Editing an antibody Fv against ribosomal protein bL9

The target was large ribosomal subunit protein bL9 (rplI) from Lachnospira eligens: MDVILLEDVKTLGKKGQIVKINDGYARNYVLPKKLGIEATAKNLNDLKLARKREEKEAAEELAAAKELAAKIKECTVTVSMKTGEGGRTFGTVSTKEVAEEAKKQLGLDIDKKKMKLDVPIKALGNYIIQIKLHKDVTAELTVKVVEK

The starting Fv, with heavy and light chains each numbered sequentially, was: VH: EVQLVESGGGLVQPGRSLRLSCTASGFTFSDHYMDWVRQAPGKGLEWVAEIRDKDMFRTTYYAESVKGRFTISRDDSKSIVYLQMNSLRTEDTALYYCARGSSTIKYGYFDYWGKGTTVTVSS VL: DIQMTQSPSSVSASVGDRVTITCRASQSVGWYLNWYQQKPGKAPKLLIYYADALQSGVPSRFSGSGSGTDFTLTISSLQPEDFASYFCQQNIEQPWTFGGGTKVEME

Predicted complex (target, then binder):
């Protein structure tokens, strides 16, 4: 009997795989325990539809991440630093400050834990911060640091 | 207790605009897709619009009959979902329901509904 | 779009009766079929999802069956609180579409 696995079964295979097993084993153990369903034409078609739905959802997530990344690439967030005697700056600009200003200025709700700085922001100027939106999508946000 | 309370319905002339609100409580609002579903007098239910959660970047989807005229949006800090309805037509006359999508089964699965707010588009 | 055809449009029944409502999809929706109850003047209530899974807090007298194109909602022994309208709805693909409803009313 061909059976579609509903969960990982170490001796048989992984969730979603079609495995050929003994009919007695299927009818007395695998099917009653809900470890799998019979791979009938109807059940195979239903599984195919479920997979297509999952693939569509994943594609929509990726497309949304890409669209947001394109929008972020056109954005600049302005952050200020205190300057002292001789124009020296004090401290660093944190990802927290950038996230707060991005939300305030641009309406972007960015997780600061997804932000990556290659070099600490210690001076005035323009910087690019990388934001991981999705496993396959990284956005680039321009940060303009000005005198307070 | 999960609650969804719609407001902002009323009588308006064709071509006018109306903004519906749905105030949510009793759950983590930002983790759920939110939908609008309408029911015209004496007719069946028609899905109108969906806005996804924060993790899906709050992307929006619309029925063809309302695309370009209606805008769904959300304010996760206030736990409110909105439906901005522009260029209203008589066929938009309905009871409008706010519906919650499940956080575990994703979209198109409405486990809680509000009582609805009535929109009447008439000359 | 996937058209959902529900039958009957109404049924008259007495307390204790077995009530069966059917729903047919214009194309396969797999097991992505939900059932809702709506009492007059009240919000719709989810009864069944994934064709046969009972929503939490729903009495066991409600059951769903089917997959693909043909689905059934069964109330094994009708109770006074079960007089309501019932709707099926597919969620395999947008636009999400609903059946026309079945009104279960007192004989």
């Amino acid at each position: 009997m061909d059976v579609i696995l509903l969960e990982d079964v170490k001796t048989l295979g992984k969730k979603g795989q079609i495995v050929k097993i003994n009919d007695g084993y299927a009818r007395n153990y695998v099917l009653p325990k809900k470890l799998g369903i019979e791979a009938t034409a109807k059940n195979l078609n239903d599984l195919k539809l479920a997979r297509k739905r999952e693939e569509k959802e994943a594609a929509e997530e990726l497309a949304a991440a890409k669209e947001l990344a394109a929008k972020i690439k056109e954005c600049t967030v302005t952050v200020s630093m205190k300057t002292g005697e001789g124009g020296r700056t004090f401290g660093t600009v944190s990802t927290k400050e950038v996230a707060e200003e991005a939300k305030k200025q641009l309406g972007l709700d960015i997780d600061k834990k997804k932000m990556k700085l290659d070099v600490p922001i210690k001076a005035l100027g323009n910087y690019i911060i990388q934001i991981k939106l999705h496993k396959d999508v990284t956005a680039e946000l321009t940060v303009k640091v000005v005198e307070k | 207790e999960v609650q969804l309370v719609e407001s902002g319905g009323g009588l308006v002339q064709p071509g006018r605009s109306l903004r519906l609100s749905c105030t949510a409580s009793g759950f983590t609002f930002s983790d759920h897709y939110m939908d609008w579903v309408r029911q015209a007098p004496g007719k069946g239910l028609e899905w109108v619009a969906e806005i996804r959660d924060k993790d899906m970047f709050r992307t929006t989807y619309y029925a063809e009959s309302v695309k370009g005229r209606f805008t769904i949006s959300r304010d996760d800090s206030k736990s409110i979902v909105y439906l901005q309805m522009n260029s209203l037509r008589t066929e938009d006359t309905a009871l409008y329901y706010c519906a919650r999508g499940s956080s575990t089964i994703k979209y198109g699965y409405f486990d809680y509904w509000g009582k609805g707010t009535t929109v009447t588009v008439s000359s | 779009d996937i058209q959902m055809t529900q039958s009957p449009s109404s049924v008259s029944a007495s307390v204790g009766d077995r009530v069966t409502i059917t729903c047919r999809a214009s194309q396969s929706v797999g097991w992505y079929l939900n059932w809702y109850q709506q009492k007059p003047g009240k919000a719709p209530k989810l009864l069944i999802y994934y064709a046969d899974a009972l929503q939490s807090g729903v009495p066991s007298r409600f059951s769903g069956s089917g997959s693909g194109t043909d689905f059934t909602l069964t109330i094994s022994s009708l109770q006074p609180e079960d007089f309501a309208s019932y709707f099926c709805q597919q969620n395999i693909e947008q636009p999400w579409t609903f059946g026309g409803g079945t009104k279960v009313e007192m004989e």

Every effect described here came from comparing predicted interfaces, so structures and outcomes alike were computed rather than measured.

The first candidate carried heavy Y107D + light Q94M, and the predicted effect was strongly negative. Heavy Tyr107, in CDR-H3, had rested against target Arg53 and Glu57, hydrogen bonding to the arginine through its backbone and also to the glutamate. Light Gln94, in CDR-L3, had made no consistent contact. The edited antibody could not be placed reliably on the target. Swapping a broad ring for a short acid beside Glu57 was the likelier cause, though the edits were not separated. The starting design remained the current lead.

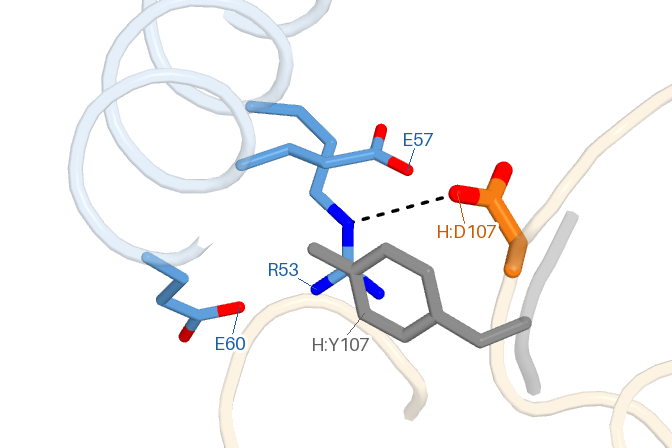
Heavy Y107D, with the old side chain in gray, the new one in orange, and target Arg53, Glu57 and Glu60 in blue. Here and below, any dashes link polar atoms that lie close in one sampled model; a bond that most other predictions lack is treated as absent in the text.

With light W31Y, the next candidate was expected to be a much weaker binder. Light Trp31, in CDR-L1, had lain against Asp46 and Leu47 on a target helix, whereas tyrosine gave no dependable binding geometry. An aromatic ring alone was apparently insufficient, perhaps because this patch needed the wider surface of tryptophan.

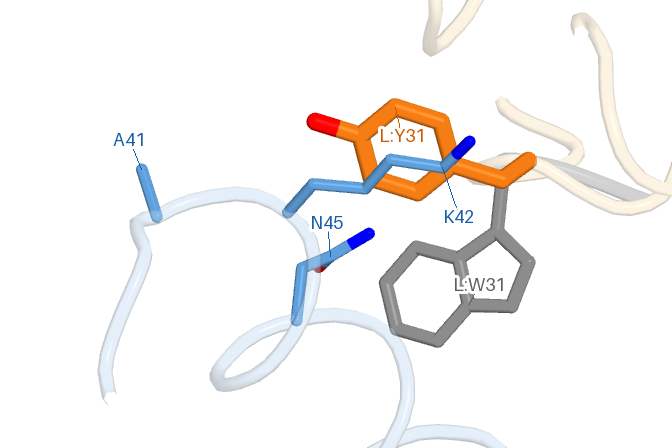
Light W31Y with target Ala41, Lys42 and Asn45, the old binder overlaid on the new pose.

Heavy R58Y + light Q94K had a positive predicted effect. In CDR-H2, heavy Arg58 had formed a salt bridge with target Asp109, and tyrosine replaced it with a hydrogen bond. Light Lys94 made a salt bridge to target Glu60, where glutamine had lacked a regular partner. Adding a positive charge near this acidic stretch of helix plausibly helped, but neither edit could be credited alone. Both were carried forward into the current lead.

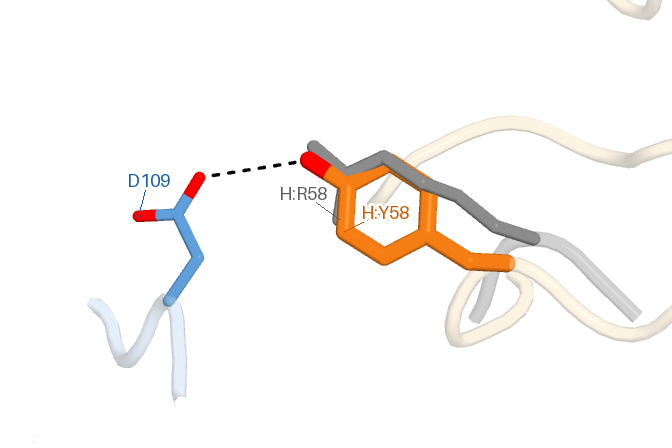
Heavy R58Y shown with target Asp109.

For light Y32W, the predicted effect was large and negative. Light Tyr32, in CDR-L1, had nestled against target Ala50 and Arg53, and with tryptophan the arrangement of the complex became uncertain. A small alanine lets a ring sit close to a helix, and the bulkier indole may not have fitted that space.

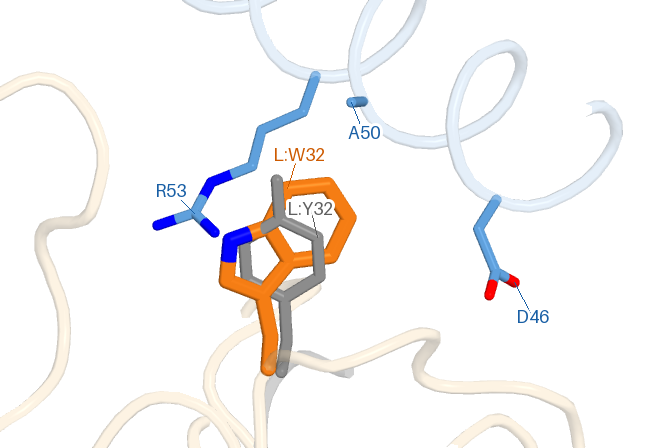
Light Y32W with target Asp46, Ala50 and Arg53, the old binder superimposed on the new pose.

Light Y32H, at the same position, was expected to make a far weaker binder than the current lead. No trustworthy placement emerged to show whether histidine could keep the contacts with target Ala50 and Arg53. Since a larger and a smaller ring both fared badly, excess bulk could not be the whole explanation. The site seemed to favor the particular shape and chemistry of tyrosine.

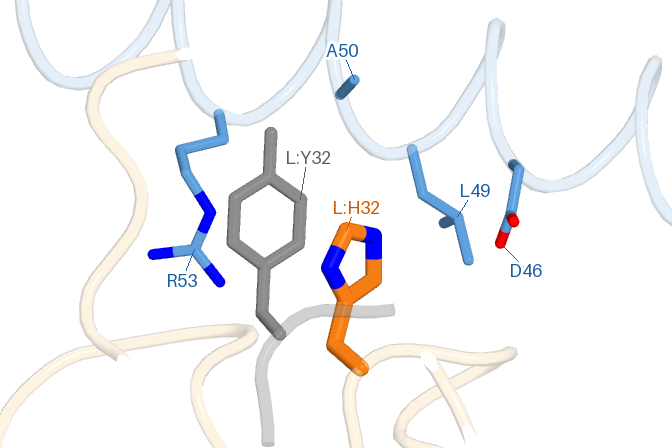
Light Y32H shown with target Asp46, Leu49, Ala50 and Arg53.

Another candidate introduced heavy R52H, with a sharply negative predicted effect. Heavy Arg52, in CDR-H2, had made a salt bridge to target Glu60, while the histidine variant had no well-defined position on the target. Histidine is shorter and mostly uncharged at neutral pH, so it probably lacked both the reach and the charge for that pairing.

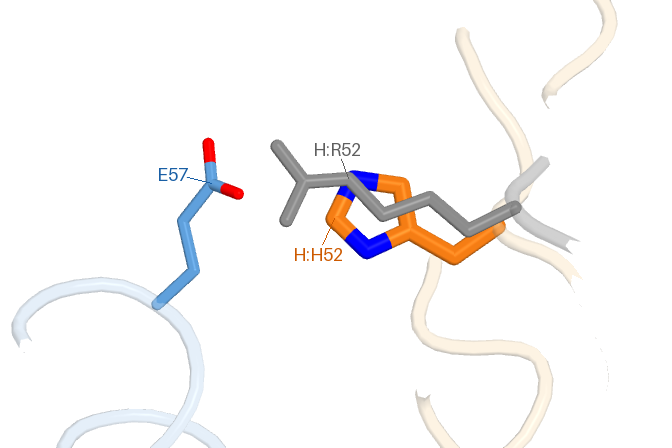
Heavy R52H with target Glu57, the old binder overlaid on the new pose.

The candidate with heavy M56R was expected to be a stronger binder. Heavy Met56, in CDR-H2, had simply leaned on target Glu61. Arginine kept that contact and added a salt bridge, as its long side chain offers both a packing surface and a charged tip. Nearby, heavy Arg52 gained a salt bridge to target Glu57, and the heavy framework residue Tyr61 gained a hydrogen bond to target Glu60. The benefit likely came from a better match to this row of glutamates, and the edit joined the current lead.

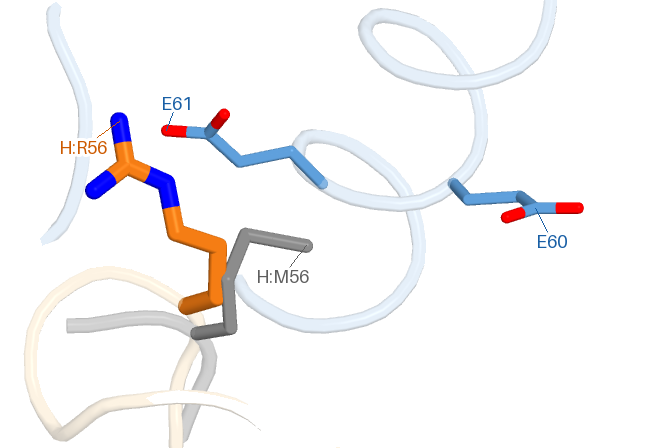
Heavy M56R shown with target Glu60 and Glu61.

Heavy R56Y + heavy F57L produced a strongly negative predicted effect. Heavy Arg56 had paired with target Glu61, and its neighbor Phe57 had covered a hydrophobic patch formed by target Ala64, Ala65, Leu68 and Leu133. The new complex was too uncertain for its contacts to be read. Tyrosine removed a charge and leucine offered less surface than phenylalanine, so either edit, or both, could have been responsible.

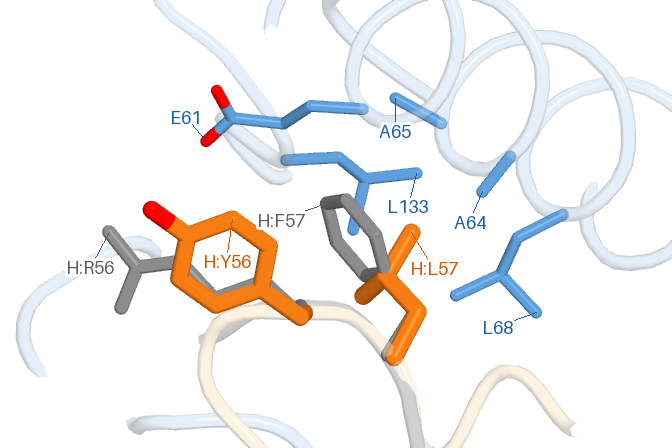
Heavy R56Y + heavy F57L with target Glu61, Ala64, Ala65, Leu68 and Leu133.

Next came heavy Y107N + light G30T + light W31Y, expected to be a much weaker binder. In the current lead, heavy Tyr107 lay against target Arg53 and Glu57, light Gly30 only grazed target Asp46 and Leu49, and light Trp31 covered target Asp46, Leu47 and Ala50. No reliable binding mode was found after the edits. Light W31Y had already been damaging alone, so this result said little about the other changes.

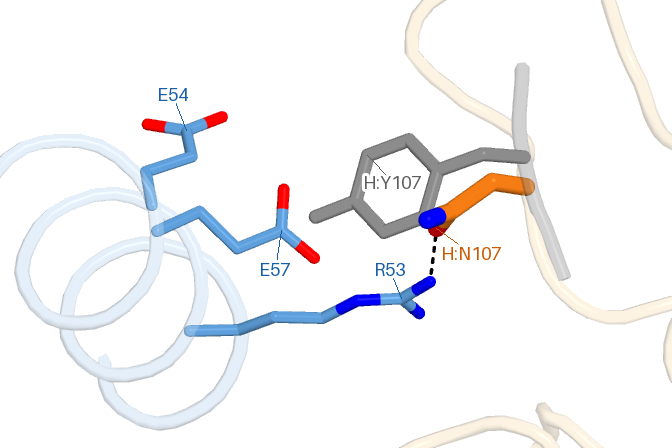
Heavy Y107N shown with target Arg53, Glu54 and Glu57.

The predicted effect of heavy R56K + light Y32D was negative by a wide margin. The antibody's placement became doubtful, leaving the fate of the contacts with target Glu61, Ala50 and Arg53 unknown. Lysine preserved the positive charge at heavy position 56, whereas aspartate removed the ring at light position 32. Given the earlier sensitivity of that tyrosine, its loss was the stronger suspect, although lysine was not shown to be harmless.

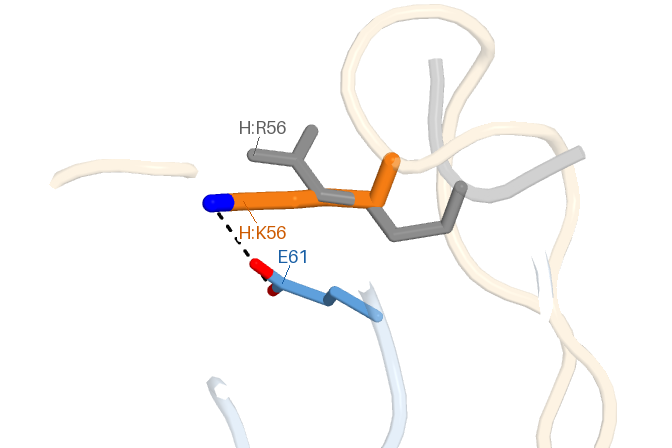
Heavy R56K shown with target Glu61.

Combining heavy I105S + light G30S + light I92Y gave a slightly positive predicted effect. Heavy position 105, in CDR-H3, had no persistent target contact before or after. Light Ser30 settled against target Asp46 and hydrogen bonded to its backbone, where glycine had only brushed the surface. In CDR-L3, light Tyr92 kept the packing of isoleucine against target Leu49 and Arg53. It also hydrogen bonded to the backbone of Leu49 and, through its own backbone, to Arg53. These polar additions may have explained the small gain, though no edit was isolated. All three entered the current lead.

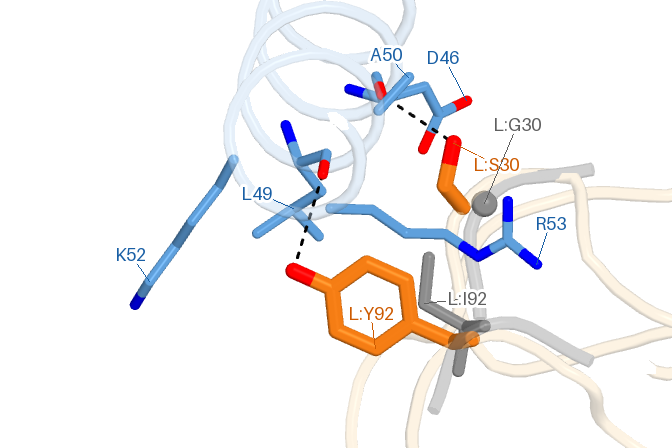
Light G30S + light I92Y with target Asp46, Leu49, Ala50, Lys52 and Arg53.

Heavy Y107E + light Y32E yielded a candidate expected to be a far weaker binder. Both tyrosines had pressed against target Arg53, and with glutamates the complex could not be modelled with any certainty. Acids might look like natural partners for an arginine, but the result suggested that this one was better served by aromatic packing. Heavy Glu107 may also have been repelled by target Glu57.

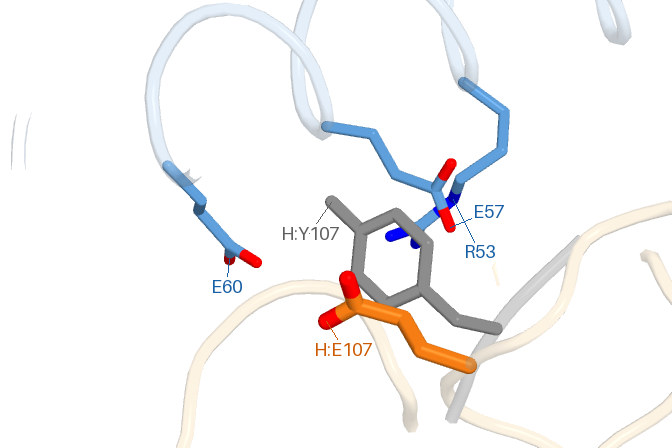
Heavy Y107E with target Arg53, Glu57 and Glu60, the old binder superimposed on the new pose.

With heavy R56H + light S30K, the predicted effect was heavily negative. Heavy Arg56 had supplied the salt bridge to target Glu61, and light Ser30 the hydrogen bond to the backbone of target Asp46. The new placement was unreliable, so its contacts could not explain the result. Histidine probably weakened the charge pairing, and lysine may have been too long for a site that had accommodated glycine and serine.

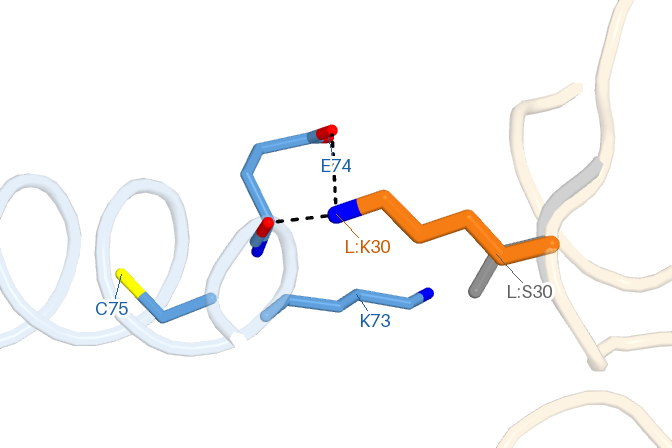
Light S30K with target Lys73, Glu74 and Cys75, the old binder overlaid on the new pose.

The candidate bearing light W31I + light Y92W was expected to be a much weaker binder. Light Trp31 had covered target Asp46, Leu47 and Ala50, but isoleucine merely skimmed Asp46 and Leu49. Light Trp92 lay against target Lys52, Arg53 and Lys56, without the hydrogen bonds that tyrosine had made. The antibody also shifted. Heavy Lys54 lost its salt bridge and packing with target Asp109 and touched Asp111 instead, while heavy Phe57 left target Ala64 and picked up Ile110 and Lys114. Light-chain edits thus appeared to disturb the heavy chain's fit as well, though their separate shares were unknown.

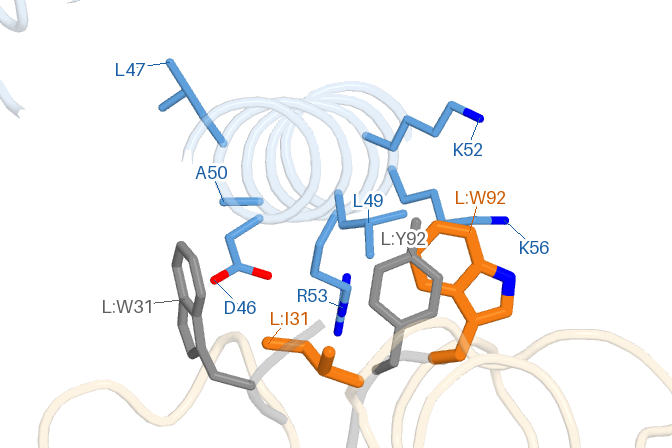
Light W31I + light Y92W with target Asp46, Leu47, Leu49, Ala50, Lys52, Arg53 and Lys56.

The best design overall carried heavy M56R + R58Y + I105S and light G30S + I92Y + Q94K. Its interface was predicted with confidence, and it was expected to be a far stronger binder than the start.

Its sequence was: VH: EVQLVESGGGLVQPGRSLRLSCTASGFTFSDHYMDWVRQAPGKGLEWVAEIRDKDRFYTTYYAESVKGRFTISRDDSKSIVYLQMNSLRTEDTALYYCARGSSTSKYGYFDYWGKGTTVTVSS VL: DIQMTQSPSSVSASVGDRVTITCRASQSVSWYLNWYQQKPGKAPKLLIYYADALQSGVPSRFSGSGSGTDFTLTISSLQPEDFASYFCQQNYEKPWTFGGGTKVEME

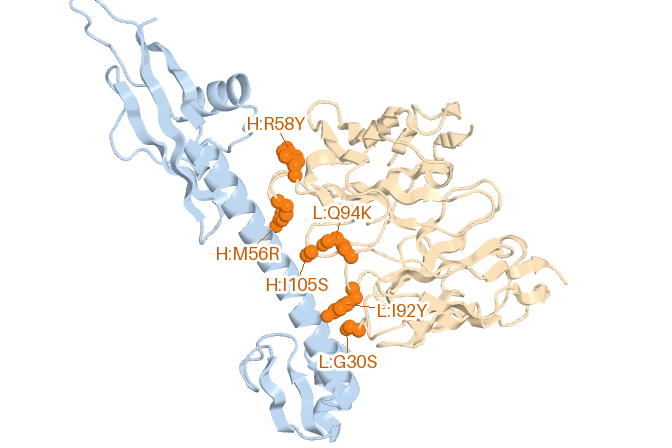
The whole final complex, with the target in pale blue, the binder in pale orange, and side chains that differ from the start as orange spheres.

Taken together, the predictions favored aromatic side chains along the target's helical surface from Asp46 to Glu57. Single edits gave the clearest support for tryptophan at light 31 and tyrosine at light 32. Combined edits pointed to tyrosine at heavy 107 and, more tentatively, to tyrosine at light 92 and a small serine at light 30, the latter pair bonding to the target backbone. Light Ser67 and Asn91, never edited, contributed hydrogen bonds on this side of the interface.

Opposite the target's acids, the predictions favored long, positively charged side chains: heavy Arg52 for Glu57 and Glu60, light Lys94 for Glu60, heavy Arg56 for Glu61, and the unedited heavy Lys54 for Asp109. Heavy Phe57 supplied hydrophobic cover for the patch around target Leu68. The changes they argued against were resizing or removing the established rings, placing acids where those rings met target Arg53, and trading the arginines at heavy 52 and 56 for largely neutral residues.